Mutating a nanobody against an XRE-family transcriptional regulator

The target was an XRE-family transcriptional regulator from Bacteroidota, or possibly one domain of it.

Target sequence: MLTEIEKFVIGEVKKLRTERNMSQADLALSIGVSIGFIGKVESLRYNSKYNLNHINNIAKTLNISPKDLLPKEHL

Starting nanobody: DVQLVESGGGLVQPGGSLRLSCAASESYFGGGALAWYRQGPGEQRELVAVIRDTGTAYYADSVKGRFTISRDNAKNMVYLLMSNLRPEDTAVYYCNRVGEKPWGQGTQVTVSS

This is the structural model for those sequences.
């Protein structure tokens, strides 16, 4: 089961990629994962989630700080 | 606004090679991931290659093993070396930072026997 912070991170990534008009395929290619992986993560219906290396690579792709994908306060 | 200038396209036979170049106005290609996209006739623009600031590159399955993306930050350039070209690689090729606008005019690659 996904935890609340995992859901938060997934939500922030989806929000940012959508704002940038990036498809799931665009994000997957940008960080070197399968399109299927992004789809599973964003569905929230699997135990698939971003690890720290994914978060760092997403932040590099989007030219933001990795901290911008985390909540400002504990959950 | 930033100006992006793609070049190096042309007409090539199947199995041939081309090297695309992309120049940007100052300071655009700094710390982010850079990409080549392509758009075939009647197609949506698709991402075909990405290179991160570390030099790590990723490729769409359709071009893996045939295309090589590279960057030269000192010259503010990104390149796409295309080898073993196929008719389905025919498209207008565009460069940019991943997920960014605006777009340049692109460079046409036509692969025809």
């Amino acid at each position: 089961m996904l935890t609340e912070i995992e859901k938060f991170v997934i939500g922030e990534v989806k929000k940012l990629r959508t704002e940038r008009n990036m498809s799931q395929a665009d994000l997957a290619l940008s960080i070197g994962v399968s399109i299927g992986f992004i789809g599973k993560v964003e569905s929230l219906r699997y135990n698939s989630k971003y690890n720290l290396n994914h978060i760092n690579n997403i932040a590099k792709t989007l030219n933001i700080s990795p901290k911008d994908l985390l909540p400002k306060e504990h959950l | 606004d930033v100006q992006l200038v793609e070049s190096g396209g042309g007409l090539v036979q199947p199995g041939g090679s081309l090297r695309l170049s992309c120049a940007a106005s100052e300071s655009y290609f700094g710390g982010g991931a850079l990409a080549w996209y392509r758009q075939g006739p009647g197609e949506q623009r698709e991402l075909v290659a990405v290179i991160r600031d570390t030099g790590t590159a990723y490729y769409a399955d359709s071009v893996k093993g045939r295309f090589t993306i590279s960057r030269d930050n000192a010259k503010n350039m990104v390149y796409l070396l295309m080898s073993n070209l196929r008719p389905e690689d025919t498209a207008v090729y565009y460069c940019n930072r991943v997920g960014e606008k605006p777009w340049g005019q692109g460079t046409q690659v036509t692969v025809s026997s």

All structures and mutation effects described here were inferred from computer predictions of the interface rather than measured.

The first mutant carried G32A in the nanobody's CDR1 loop (numbering is sequential along each chain), and predicted affinity fell relative to the starting design. That design remained the reference, meaning the best sequence so far and the parent of the next mutant. Alanine adds a methyl group and restricts the backbone, but neither nanobody could be placed reliably on the target, so no contact explained the loss.

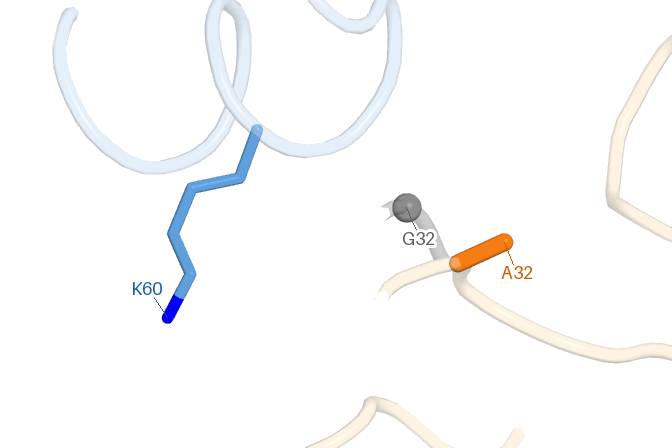
G32A is shown near target K60, with the old residue in gray, the new side chain in orange and the target residue in blue. Dashes in these pictures mark polar contacts in a single prediction; a bond that most other predictions lack is treated as absent in the text.

V50L and R52A in CDR2, together with R97Y in CDR3, were computed to be unfavorable. The combination enlarged an aliphatic side chain and removed two positive charges. The binding arrangement stayed uncertain, and the loss could not be assigned to any one mutation.

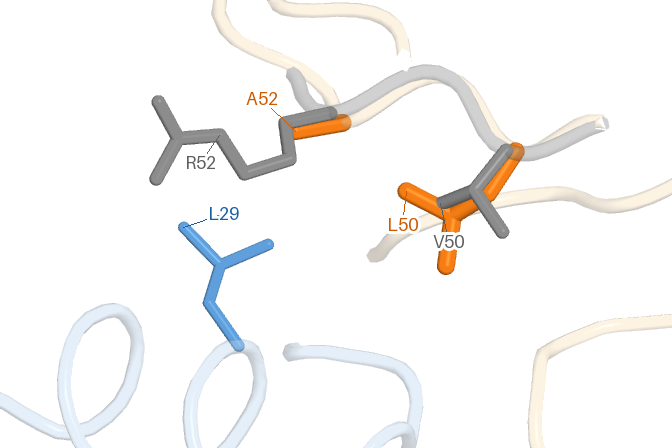
R52A and V50L are shown with target L29, with the reference laid onto the mutant's pose.

With G99L in CDR3, the modelled interaction got weaker. Leucine puts a branched hydrophobic group where glycine has no side chain. Such a group generally helps only if it fits against a partner, and no dependable fit emerged.

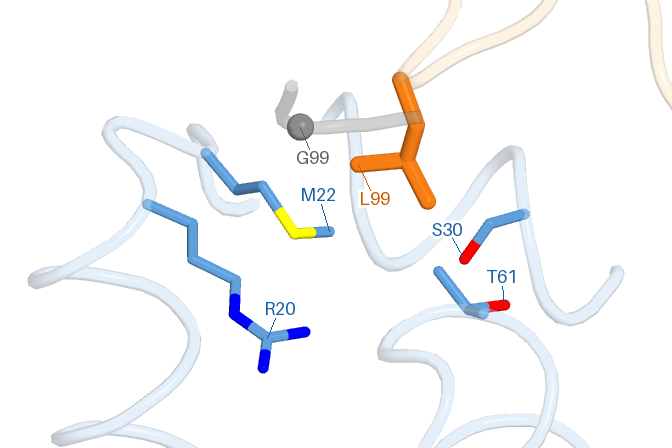
G99L is shown with target R20, M22, S30 and T61.

The next mutant combined Y58W and Y59W in CDR2 with G99H, and was predicted to diminish binding. All three positions gained bulk, and both tyrosines gave up their hydroxyl groups. The added ring surface did not settle the nanobody onto a site, and the individual effects could not be separated.

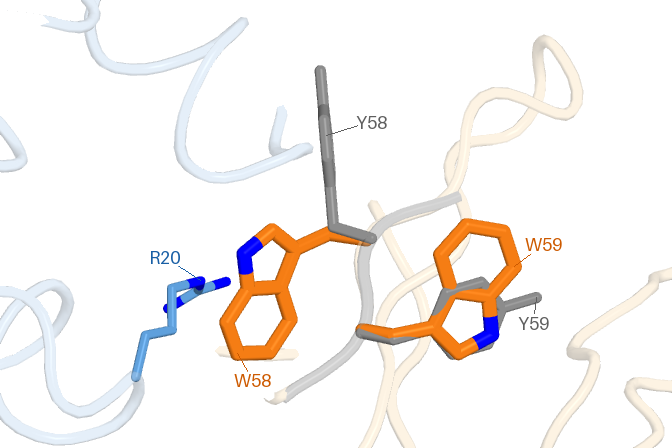
Y58W and Y59W appear with target R20, with the reference laid onto the mutant's pose.

When G31N in CDR1 was joined by V98R and G99L in CDR3, predicted affinity fell. Two flexible glycines were replaced, and a small hydrophobic residue became long and positively charged. G99L had already been unfavorable alone, and its companions did not rescue it or yield trustworthy contacts.

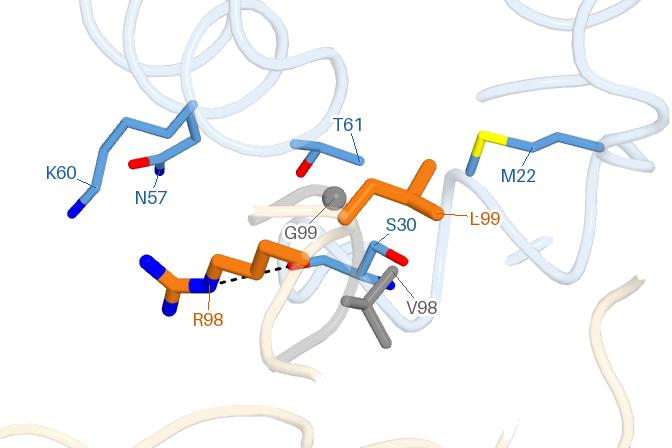
V98R and G99L appear with target M22, S30, N57, K60 and T61, with the reference laid onto the mutant's pose.

R52T, Y58F and V98F together made the modelled interaction weaker. In CDR2, a long charged side chain became short and polar and a tyrosine lost its hydroxyl, while CDR3 gained an aromatic ring. With the complex still poorly defined, the cause remained open.

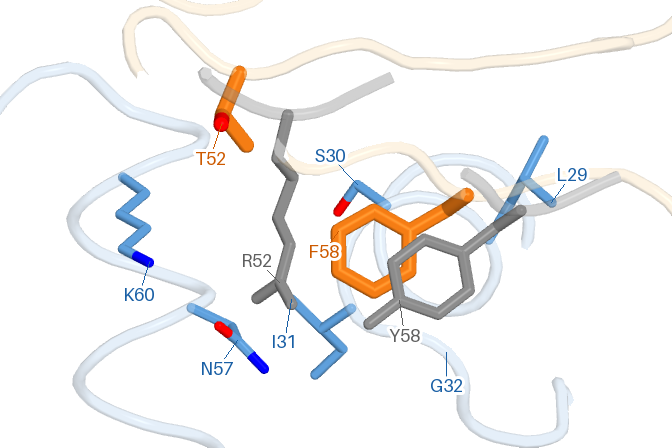
Y58F and R52T are shown with target L29, S30, I31, G32, N57 and K60.

R52S on its own was computed to be unfavorable. Serine can form hydrogen bonds but has neither the reach nor the charge of arginine. Alanine and threonine at this position had also appeared in unfavorable mutants, which suggested that a short side chain suited it poorly, although there were no reliable contacts to confirm this.

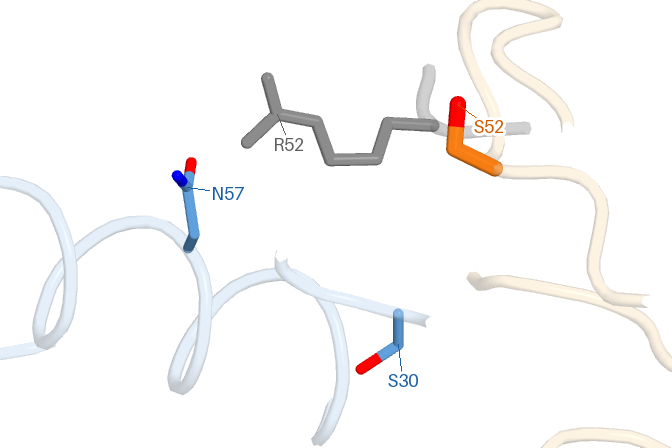
R52S is shown with target S30 and N57.

V98E was predicted to diminish binding. It put a negative charge in place of a hydrophobic CDR3 side chain, and charged groups are costly to bury without a partner. Whether that mattered here was unclear, because the nanobody's placement remained unresolved.

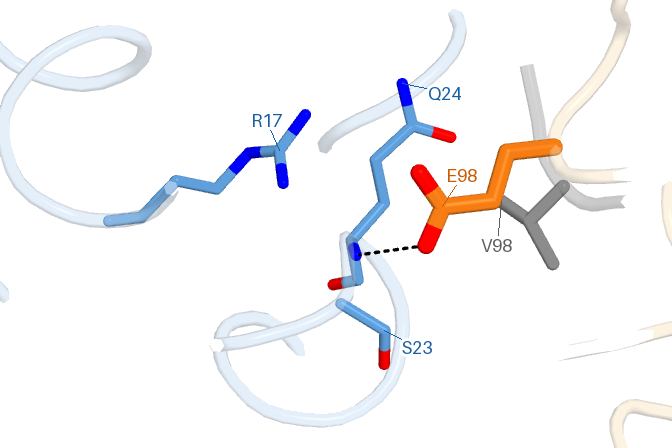
V98E appears with target R17, S23 and Q24, with the reference laid onto the mutant's pose.

For the combination of G31F, Y59L and G99S, predicted affinity fell. CDR1 gained an aromatic ring, CDR2 lost one, and CDR3 acquired a small polar side chain. No credible interface formed from which to judge their separate roles.

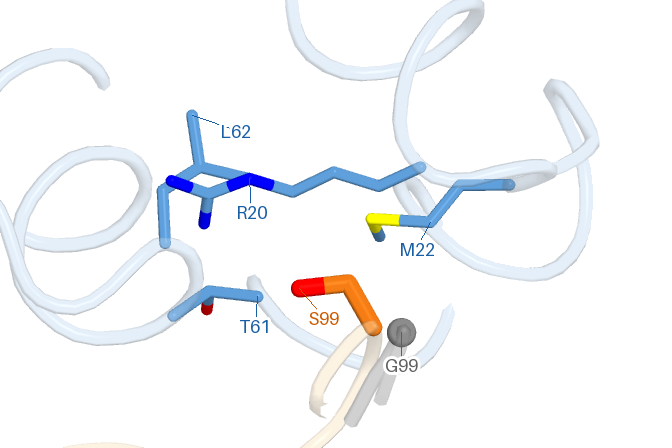
G99S is shown with target R20, M22, T61 and L62.

A33Y in CDR1 left predicted affinity essentially unchanged. The large phenolic side chain was tolerated in place of a methyl group, but it did not establish a definite binding arrangement. The starting design was still the reference.

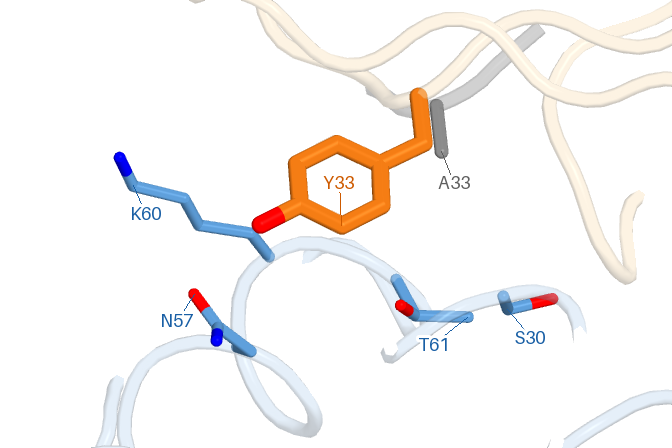
A33Y is shown with target S30, N57, K60 and T61.

A33V in CDR1 was combined with G99W and E100S in CDR3, and the modelled interaction got stronger. The nanobody now took up a well-defined position on the target. Its V33 lay against target K60, and its W99 against target M22 and D26, while S100 made no consistent contact. Valine can pack along the hydrocarbon stretch of a lysine, and methionine is a good partner for nonpolar groups, so new packing was a plausible contributor. Removing the charge of E100 could also have mattered, and no single mutation could be credited. All three were carried forward in the new reference.

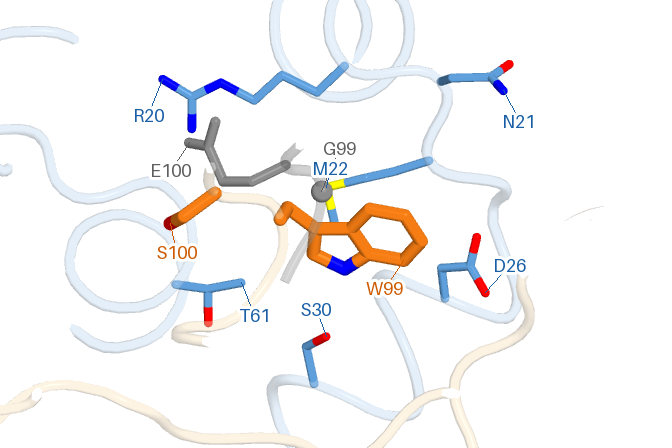
G99W and E100S are shown with target R20, N21, M22, D26, S30 and T61.

On this background, D53Y in CDR2 was computed to be unfavorable. The nanobody's D53 had rested against K60, a residue in a target helix, and formed a salt bridge with it. Tyrosine cannot supply that negative charge, and the mutant no longer had a reliable placement. Loss of the ion pair was a likely cause, so D53 was retained.

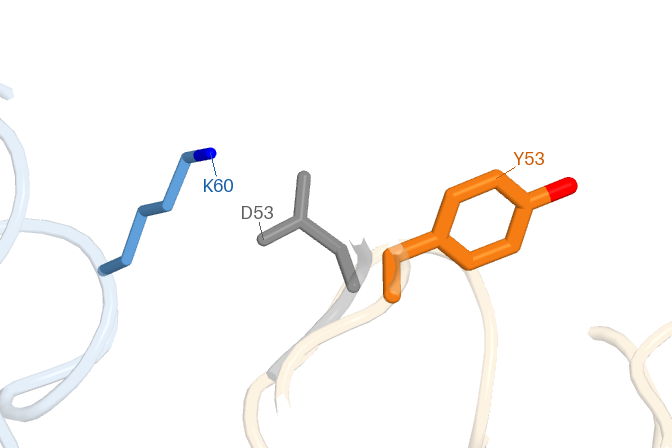
D53Y is shown with target K60.

With Y58W alone, predicted affinity fell sharply. In the reference, Y58 of CDR2 lay against target L29, I31 and G32, where a helix gives way to a loop. With tryptophan, the complex became uncertain. A target glycine lets a ring approach the backbone closely, and the larger indole may not have fitted the same surface. The reference kept its tyrosine.

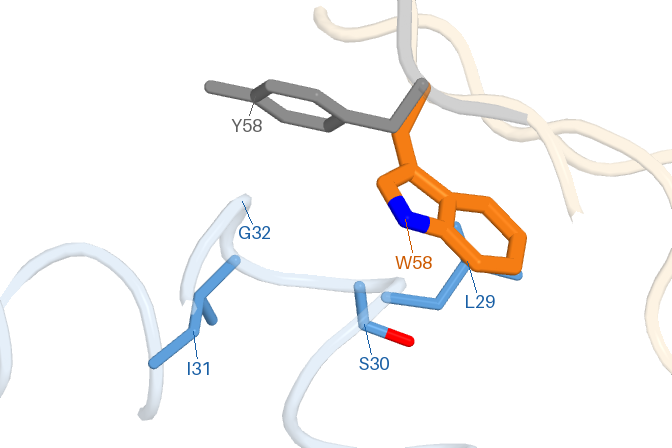
Y58W appears with target L29, S30, I31 and G32, with the mutant laid onto the reference's pose.

W99A was predicted to boost binding greatly. Tryptophan had contacted target M22 and D26, whereas alanine touched M22 and R20. A methyl group was therefore enough to keep the methionine contact, and removing the indole may have relieved crowding. Small size had not been sufficient in the starting background, where glycine and serine at this position both left the complex undefined. The result also showed that a residue introduced in a favorable combination need not be the best choice for its position. A99 joined V33 and S100 in the reference.

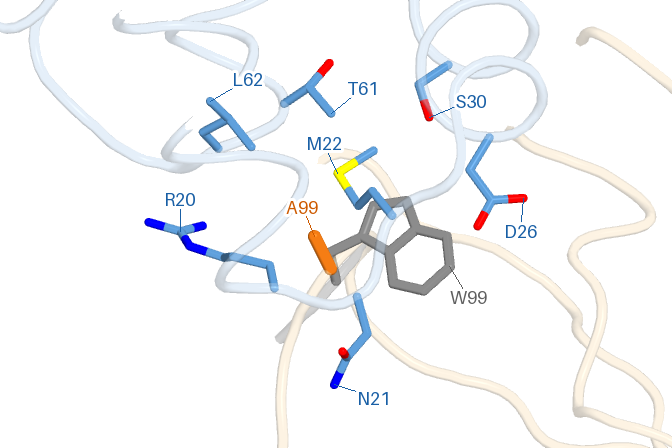
W99A is shown with target R20, N21, M22, D26, S30, T61 and L62.

D53W made the modelled interaction much weaker. The aspartate's packing and salt bridge with target K60 were still present in the reference, and replacing it again left the nanobody without a dependable position. Both aromatic replacements pointed to a need for the negative charge, though both also added bulk, so crowding could not be excluded. D53 stayed.

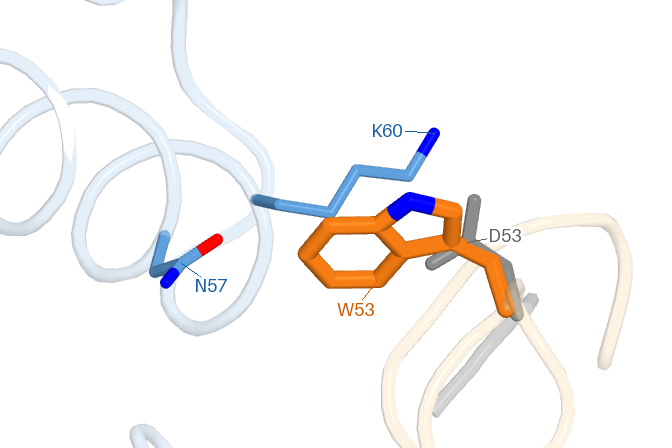
D53W is shown with target N57 and K60.

With R52Y in CDR2, predicted affinity rose. Arginine had hydrogen-bonded to the backbone of target S30 and N57, packed against N57, and hydrogen-bonded to T61. Tyrosine kept the bond to the S30 backbone and packed against S30, N57 and K60. The nanobody's neighboring D53 stopped packing against K60 but preserved its salt bridge. The ring's broader packing apparently outweighed the lost hydrogen bonds. Unlike the short residues tried here in the starting background, tyrosine offers both a large surface and a far-reaching hydrogen-bond donor. This mutation was carried forward.

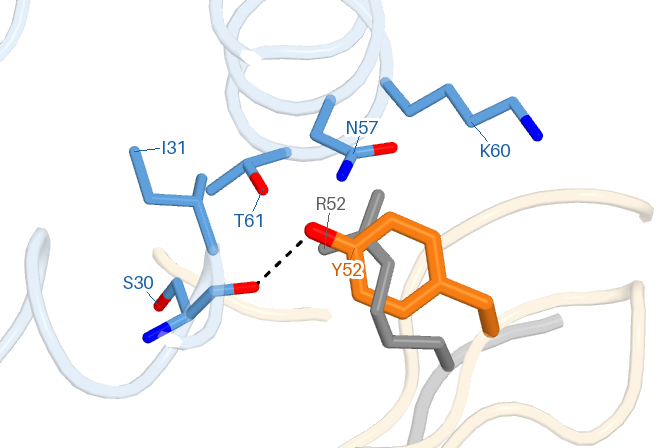
R52Y is shown with target S30, I31, N57, K60 and T61.

The best design overall thus carried A33V, R52Y, G99A and E100S. Its predicted affinity was far higher than that of the starting nanobody, and its interface was modelled with confidence.

Final nanobody: DVQLVESGGGLVQPGGSLRLSCAASESYFGGGVLAWYRQGPGEQRELVAVIYDTGTAYYADSVKGRFTISRDNAKNMVYLLMSNLRPEDTAVYYCNRVASKPWGQGTQVTVSS

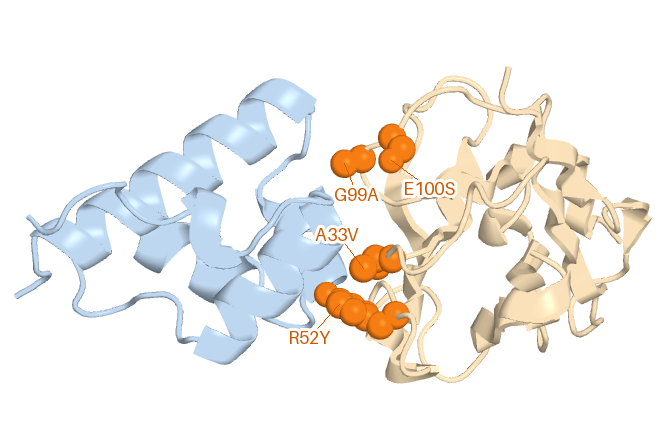
The whole final complex is shown with the target in pale blue, the nanobody in pale orange, and the side chains from A33V, R52Y, G99A and E100S as orange spheres.

Taken together, the predictions favored a binder that covered a largely helical patch of the target, with CDR2 supplying much of the contact. They favored aspartate at binder position 53 to pair with target K60, and tyrosine at 52 to hydrogen-bond to the target's S30 backbone while lying against S30, N57 and K60. At binder position 58, tyrosine suited the surface formed by target I31 and G32.

Around these, the favored design used small or medium aliphatic side chains. Binder V33 met target K60 and T61, V98 met T61, and A99 met M22. Binder V50 rested on target S30, and the framework residue L47 on target D26 and L29. Of this group, only A99 was introduced by a favorable single mutation. L47 was never varied, and the contribution of V33 was never separated from that of S100.

The predictions argued against replacing D53 with a bulky neutral ring, placing tryptophan at 58, or choosing tryptophan over alanine at 99. More tentatively, because those complexes were poorly defined, they also disfavored short side chains at 52, charged ones at 98 and leucine at 99.